# An antibody Fv meets a KOW domain

The starting design is an antibody Fv facing a KOW domain-containing protein from unclassified Acidobacteriota.

Target: MSESSARAPRFKVGDNVLATGPDQTYRGKQGVIVEVVDAQRDLVYRYKVRFPDDAVATFFGFELQSKEPS

Starting design: VH: QVQLVESGGGVVQPGRSLRLSCAASGFTIGDYFMHWVRQAPGKGLEWVAIIIGAEGSKYYADSVKGRFTISRDNSKNTLHLQMNSLRAEDTAIYYCARIGDDSDDYYSESYIYVWGQGTTVTVSS VL: QSVLTQPPSVSEAPRQRVTISCSGSSSNIDNDDVNWYQQFPGKAPKLLIYYDDERPSGVSDRFSGSKSGTSASLAISGLQSEDEAYYYCAATETPGRPVVFGGGTKLTVL

Backbone model:
């Protein structure tokens, strides 16, 4: 078996998340995953998050933290 | 064959700057997430910085934020680390590192498959 | 120091089995995959285990990884003198740290 194992995305559509890290616009804001972005070149997932103001922004998994629904 | 070769290390006084380079061969550097990882003498591994994907987004460890800048030059297939305001605690071997192998599987950011041999930075007065 | 805690050293006799632990939290080990690296003195680290328990091509099946909750383990069976090295666990730490490493474990084969 010479193939690498596939890695599933850490988050799925509908998950509640807290955005963190260096993006100051959304730091500390909660939102909902609305898309798991399939990025074929670098093979690392990205996530679109909708916030309460209906804005949508794109994040890497390490910038997001699971959060229970409020 | 995939290879990473670091250069630019040396002995410098505190407060000075150094610029590290990492020459990549066997792959296109702009297609991969690239890390700098360092190891102080007799100590463990410490993540320093990442440059991500085609977007070129950059993230840094708290210990180096505002002092170090990761960058890449796609025309020369090189990764760089500009290190300003160097401190004694920056003394380490600095490794260039790439996530993932050449398969089409998705990867986590912590999956480092390719390492360079390292270049040594000594900050002393 | 490290958010991932490893014993500083372990030792065992040749041909025996040893385990190296890696203790973390819900923000790293219980949240993402664990990778293990082998490092000989004076050399760069080498990937040994990824995705908690997978081996890259060319890594002996004497090495195995496992994870339970916030802890991970590397097991090495049939110990050989060539296994003397440092071993590091690694994971993503959310939020904001794409890689954190354990403090490392020195393996001695007696």
């Amino acid at each position: 078996m010479s193939e690498s194992s596939a890695r599933a995305p850490r988050f799925k559509v509908g998950d509640n998340v807290l955005a963190t890290g260096p993006d100051q616009t959304y730091r500390g804001k909660q939102g909902v995953i609305v898309e798991v972005v399939d990025a074929q070149r670098d093979l690392v997932y990205r996530y679109k998050v909708r916030f309460p103001d209906d804005a949508v922004a794109t994040f890497f998994g390490f910038e997001l933290q699971s959060k229970e629904p409020s | 064959q995939v290879q990473l070769v670091e250069s630019g290390g040396g002995v410098v006084q505190p407060g000075r700057s150094l610029r590290l380079s990492c020459a990549a061969s066997g792959f296109t550097i702009g297609d991969y997430f690239m890390h700098w990882v360092r190891q102080a003498p007799g100590k463990g591994l410490e993540w320093v910085a990442i440059i991500i994907g085609a977007e070129g987004s950059k993230y840094y460890a708290d210990s180096v934020k505002g002092r170090f800048t990761i960058s890449r030059d796609n025309s020369k297939n090189t990764l760089h680390l500009q290190m300003n305001s160097l401190r004694a605690e920056d003394t380490a071997i600095y490794y260039c590192a790439r996530i993932g192998d050449d398969s089409d599987d998705y990867y986590s950011e912590s999956y480092i498959y390719v390492w360079g041999q390292g270049t040594t930075v000594t900050v002393s007065s | 120091q490290s958010v991932l805690t490893q014993p500083p050293s372990v030792s065992e006799a040749p041909r025996q089995r040893v385990t190296i632990s890696c203790s973390g939290s819900s923000s790293n080990i219980d949240n993402d995959d664990v990778n293990w690296y082998q490092q000989f003195p004076g050399k760069a680290p080498k990937l040994l285990i990824y995705y908690d328990d997978e081996r890259p091509s060319g890594v002996s099946d004497r090495f195995s990884g496992s994870k339970s909750g916030t802890s991970a383990s590397l097991a090495i069976s049939g110990l050989q003198s060539e296994d003397e090295a440092y071993y590091y666990c690694a994971a993503t730490e959310t939020p904001g740290r794409p890689v954190v490493f354990g403090g490392g474990t020195k393996l001695t084969v007696l």

Numbering runs sequentially along each chain. Binder residues are marked heavy or light, and all others belong to the target. Structures and outcomes are computed, with each effect judged by comparing predicted interfaces rather than by experiment.

The heavy chain covers a largely hydrophobic surface that includes Leu43, Val44, Phe60 and Phe62, and forms salt bridges with Arg41 and Arg46. Light CDR-L1 presents acidic side chains to Arg7 and Arg10, while CDR-L3 gathers around Phe62. Each candidate modifies the incumbent, the best design so far.

## 1. Light D32E and P98R

Q: Light Asp32 in CDR-L1 forms salt bridges with Arg7 and Arg10, and light Pro98 in CDR-L3 rests against Phe62. What follows from a longer acid and an arginine?

A: Predicted affinity falls sharply. No reliable pose emerges, so neither new contacts nor individual blame can be assigned.

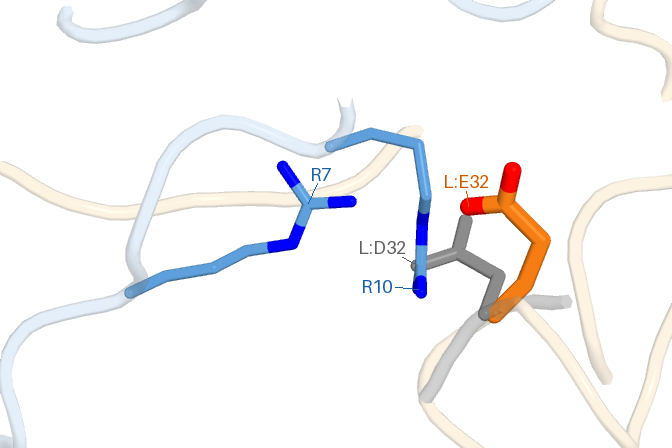
Light D32E overlaid on the earlier pose by Arg7 and Arg10, with the old side chain gray, the new one orange and target residues blue. Only one of the repeated predictions is pictured each time, with dashes for its possible hydrogen bonds; the text follows the consensus of the predictions, so the two can differ.

## 2. Heavy Y106V and Y107L

Q: In CDR-H3, heavy Tyr106 contacts Ala39, Leu43 and Tyr45, while heavy Tyr107 lies against Leu43 and pairs backbones with it. What if both become aliphatic?

A: Predicted affinity is about unchanged, and the incumbent stays. Heavy Val106 retains Ala39 and Tyr45. Heavy Leu107 keeps both Leu43 interactions and adds a backbone hydrogen bond to Arg7, while light Asn31 loses its bond to Arg10. The rings appear dispensable.

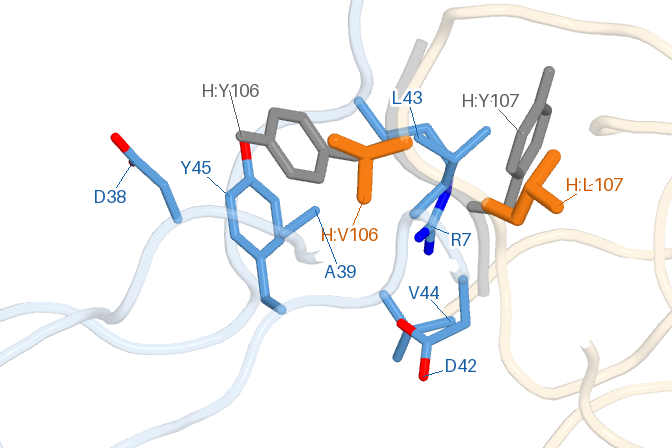
Heavy Y106V and Y107L with Arg7, Ala39, Leu43 and Tyr45.

## 3. Heavy D104G and light D32F

Q: Heavy Asp104 in CDR-H3 grazes Leu43, and light Asp32 bridges Arg7 and Arg10. What does removing both charges do?

A: The candidate underperforms in silico and has no dependable pose. Lost salt bridges are a plausible cause, but the substitutions cannot be separated here.

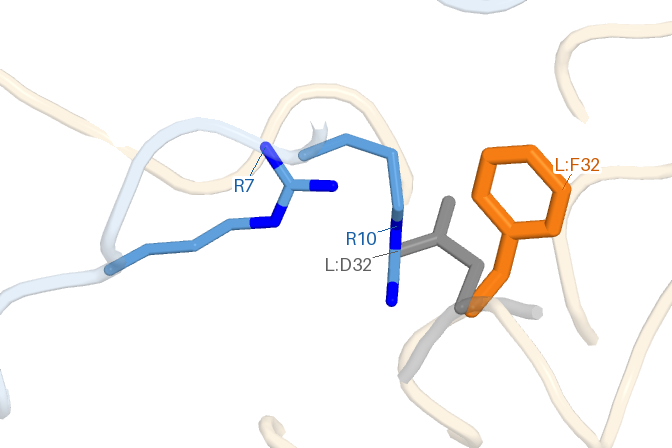
Light D32F overlaid on the earlier pose by Arg7 and Arg10.

## 4. Light T94S

Q: Light Thr94 in CDR-L3 touches Phe62. How does serine, one methyl smaller, compare?

A: It scores level with the incumbent and is not kept. Light Ser94 hydrogen-bonds to Arg10 and the Leu64 backbone and contacts Gln65, while heavy Glu109 gains a salt bridge with Arg10. Losing the Phe62 contact and light Asn31's bond to Arg10 may offset these gains.

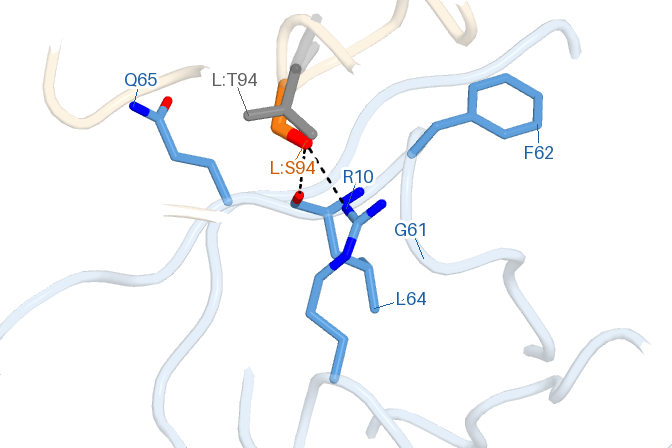
Light T94S with Arg10, Phe62, Leu64 and Gln65.

## 5. Heavy Y59W

Q: Heavy Tyr59 in CDR-H2 contacts Pro22, Phe62 and Glu63, and hydrogen-bonds to Glu63. What does tryptophan do here?

A: Predicted affinity holds steady, so tyrosine stays. The larger ring keeps those neighbors and reaches Gly21, but drops the hydrogen bond, apparently an even trade. Heavy Asp31 also gains a backbone bond with Asp42.

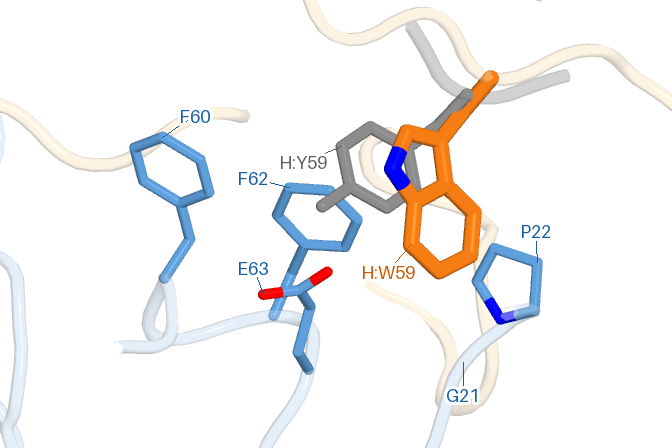
Heavy Y59W with Gly21, Pro22, Phe62 and Glu63.

## 6. Light N31E and T94S

Q: Light Asn31 in CDR-L1 bonds to Arg10 through its backbone, and light Thr94 touches Phe62. How do glutamate and serine fare together?

A: Predicted affinity rises, and both enter the incumbent. Light Glu31 forms a salt bridge with Arg10, contacts Gln65 and hydrogen-bonds to Ser66's side chain and backbone. Light Ser94 repeats its earlier contacts, and heavy Glu109 bonds to the Gly61 backbone. Since T94S alone is neutral, glutamate's charge and reach probably supply the gain, perhaps with the serine's help.

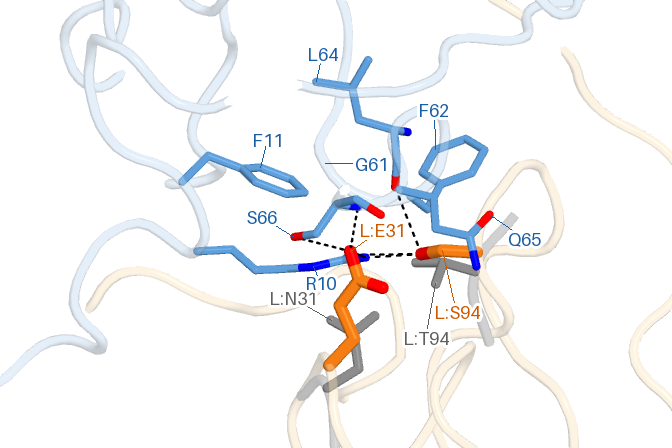
Light N31E and T94S with Arg10, Leu64, Gln65 and Ser66.

## 7. Light R97I

Q: Light Arg97 in CDR-L3 only brushes Phe62. What happens with isoleucine?

A: The candidate is predicted to bind more tightly and becomes the incumbent. Light Ile97 is just as peripheral, though light Pro95 now meets Leu64. Direct contacts explain little, and the benefit may come from loop shape or from removing a positive charge facing a site with several arginines.

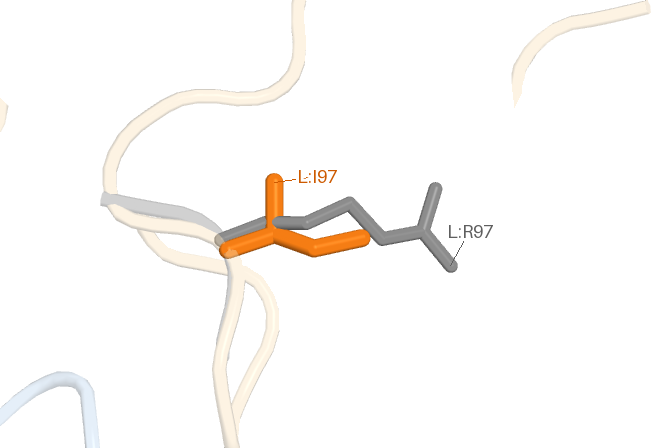
Light R97I, with no target residue close enough to draw.

## 8. Heavy G30N and F33V

Q: In CDR-H1, heavy Gly30 has no lasting contact, while heavy Phe33 presses on Asp42, Val44 and Phe60. What do asparagine and valine bring?

A: This pair outperforms the incumbent in silico and replaces it. Heavy Asn30 makes no lasting contact either, and heavy Val33 only skims Asp42 and Val44. However, heavy Ser57 and Tyr59 now reach Phe60, and heavy Gly53's backbone bonds to Asp42, although heavy Glu109 loses a bond to the Phe62 backbone. Less bulk may let CDR-H2 settle closer, but neither substitution is tested alone.

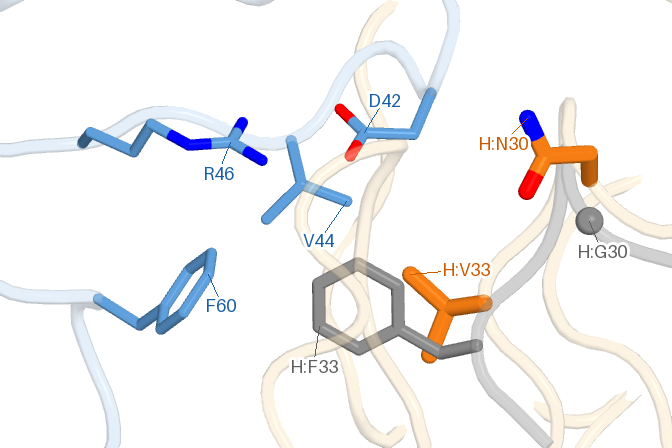
Heavy G30N and F33V with Asp42, Val44 and Phe60.

## 9. Heavy I99V and D104G

Q: In CDR-H3, heavy Ile99 grazes Val44 and heavy Asp104 grazes Leu43. What if both shrink?

A: Predicted affinity is lower, so neither is kept. Heavy Val99 loses touch with the target, and heavy Gly104 stays marginal. Heavy Val33 moves against Asp42 and Val44, and Asp42's backbone partner switches from heavy Gly53 to heavy Asp31. The contacts offer no clear cause, though glycine may loosen the loop.

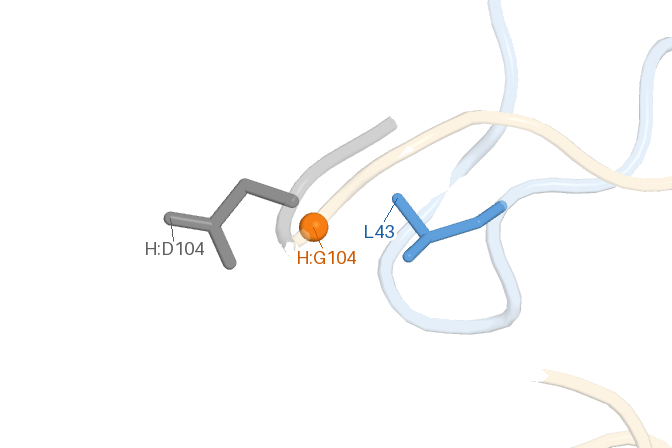
Heavy D104G beside Leu43.

## 10. Light D32F

Q: Light Asp32 still bridges Arg7 and Arg10. What does phenylalanine do on its own?

A: It scores below the incumbent. The ring lies against Arg10, but both salt bridges vanish. Light Ser94 also trades its bonds to Arg10 and Leu64 for one to Thr20. Packing against an arginine seems a poor replacement for balancing its charge.

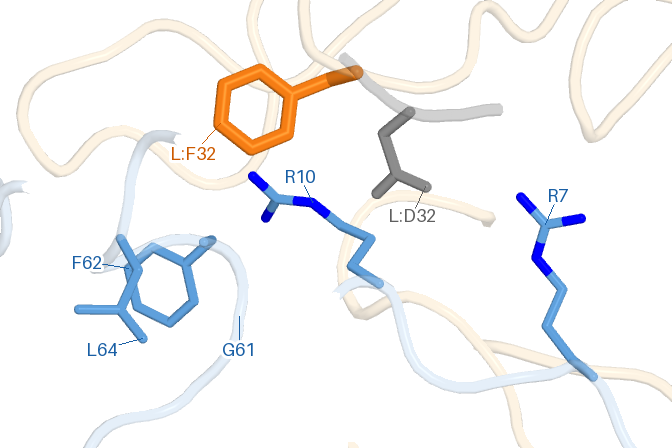
Light D32F with Arg7, Arg10 and Phe62.

## 11. Heavy Y107H

Q: Heavy Tyr107 contacts Leu43 and pairs backbones with it. How does histidine compare?

A: Predicted affinity barely moves, and tyrosine remains. Histidine preserves both interactions, as leucine does, suggesting that the backbone matters more here than the particular side chain.

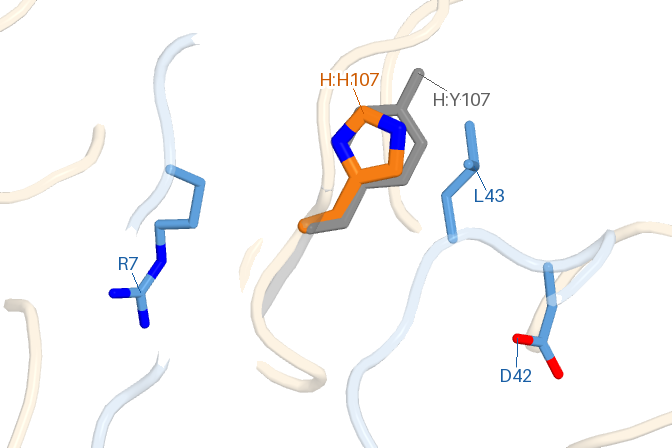
Heavy Y107H with Arg7, Asp42 and Leu43.

## 12. Light D32F and E93D

Q: Light Asp32 pairs with Arg7 and Arg10, whereas light Glu93 in CDR-L3 has no stable contact. What comes of phenylalanine plus a shorter acid?

A: The candidate is predicted to bind far more weakly. Light Phe32 touches Arg10 and Phe62 without salt bridges, and light Asp93 stays clear of the target. Light Ser94 loses its Arg10 and Leu64 bonds, and light Pro95 leaves Thr20. The drop exceeds that of D32F alone, so E93D may disturb CDR-L3.

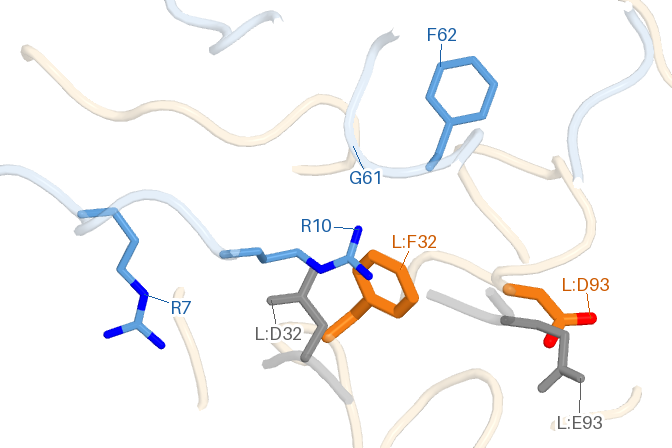
Light D32F and E93D with Arg7, Arg10 and Phe62.

## 13. Heavy D104G and light D32F

Q: Heavy Asp104 skims Leu43, and light Asp32 holds both arginines. How does this pair of substitutions fare in the present incumbent?

A: Predicted affinity falls steeply. Light Phe32 keeps only packing with Arg10, light Ser94 loses its Arg10 bond, and light Pro95 leaves Leu64 and Gln65. Heavy Gly104 still skims Leu43, yet seems to deepen the loss from D32F, perhaps through flexibility or lost charge.

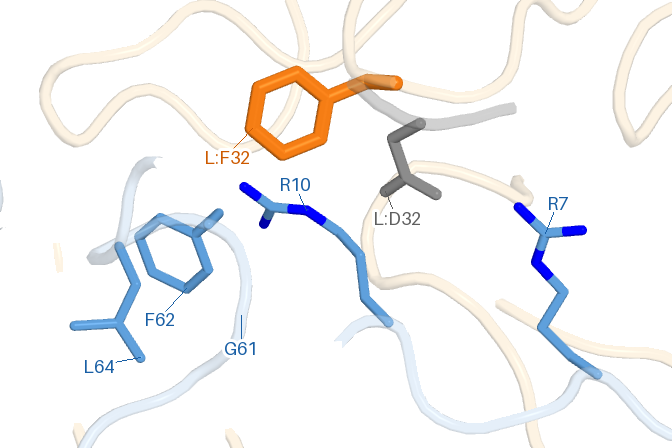
Light D32F with Arg7, Arg10 and Leu64.

## 14. Light S27L

Q: Light Ser27 in CDR-L1 just reaches Gln65. What does leucine do there?

A: It underperforms in silico and is dropped. Light Leu27 settles against Gln65, but light Glu31 loses that contact and light Pro95 loses Leu64. The added bulk may displace more useful interactions.

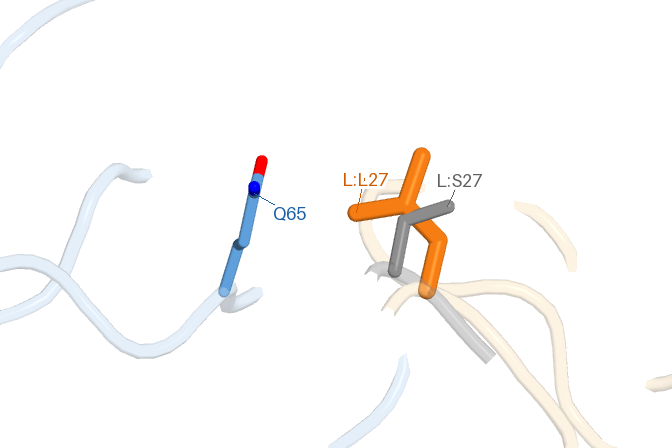
Light S27L beside Gln65.

## 15. Heavy D105G and light D32F

Q: Heavy Asp105 in CDR-H3 rests on Ala6, and light Asp32 bridges Arg7 and Arg10. What if they become glycine and phenylalanine?

A: The candidate scores far below the incumbent. Heavy Gly105 leaves Ala6 and only brushes Leu43, while light Phe32 touches Arg10 without salt bridges. CDR-L3 loses contacts with Arg10, Leu64 and Gln65. Giving up Ala6 may compound the cost of D32F.

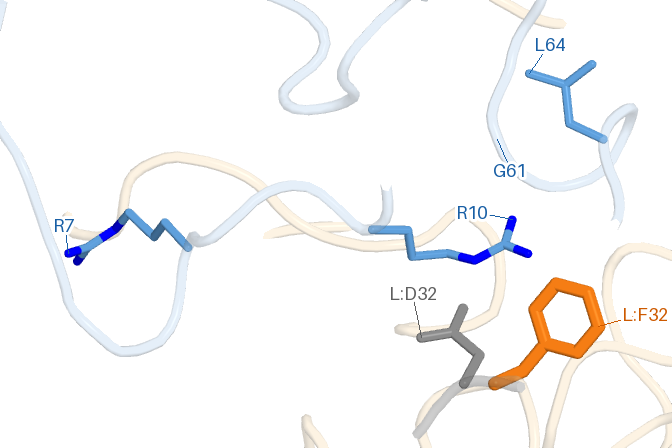
Light D32F with Arg7, Arg10, Gly61 and Leu64.

## 16. Heavy D105G and light E93D

Q: Heavy Asp105 contacts Ala6, and light Glu93 has no regular partner. What do glycine and aspartate do together?

A: Predicted affinity is lower, and the incumbent stands. Heavy Gly105 merely grazes Leu43, and light Asp93 grazes Phe62. Light Ser94 swaps its Leu64 bond for one to Thr20, and light Pro95 loses Thr20 and Leu64. Shifts in either loop could be responsible.

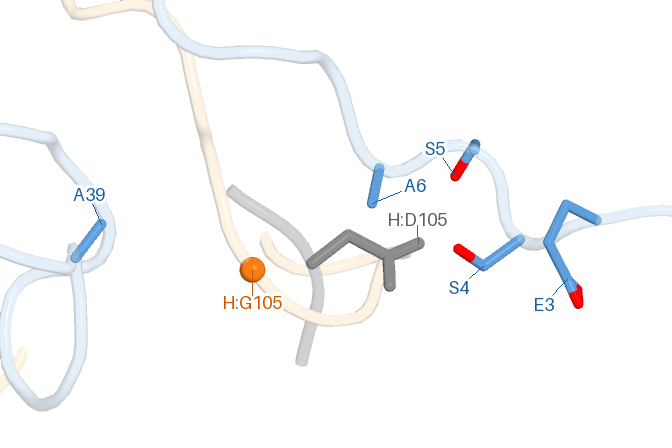
Heavy D105G with Ser5, Ala6 and Ala39.

## What the target wants

The best design is candidate 8, carrying heavy G30N and F33V with light N31E, T94S and R97I. Its predicted affinity is far higher than the starting design's, and its modelled interface is moderately confident.

Final design: VH: QVQLVESGGGVVQPGRSLRLSCAASGFTINDYVMHWVRQAPGKGLEWVAIIIGAEGSKYYADSVKGRFTISRDNSKNTLHLQMNSLRAEDTAIYYCARIGDDSDDYYSESYIYVWGQGTTVTVSS VL: QSVLTQPPSVSEAPRQRVTISCSGSSSNIDEDDVNWYQQFPGKAPKLLIYYDDERPSGVSDRFSGSKSGTSASLAISGLQSEDEAYYYCAATESPGIPVVFGGGTKLTVL

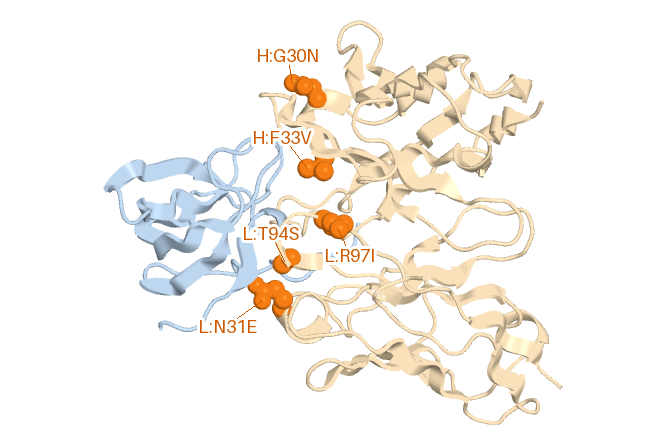
The final complex, with the target pale blue, the binder pale orange and side chains that differ from the start as orange spheres.

The predictions favor acids around Arg7 and Arg10: glutamate at light 31 and aspartates at light 32 and 33. Light Ser94 and Pro95 complete this side against Leu64 and Gln65. Heavy Asp31 and Glu55 pair with Arg41 and Arg46, though neither is varied.

Phe60 and Phe62 are covered by heavy Ile52 and Tyr59, with CDR-L3 also enclosing Phe62. The predictions accept either tyrosine or tryptophan at heavy 59, and prefer valine at heavy 33 together with asparagine at heavy 30. They tolerate smaller side chains at heavy 106 and 107, where the backbone bond to Leu43 persists, and favor isoleucine over arginine at light 97.

They disfavor phenylalanine at light 32 and leucine at light 27. Glycine at heavy 104 or 105, aspartate at light 93, and the I99V and D32E/P98R changes also warrant caution, although each is seen only in combination.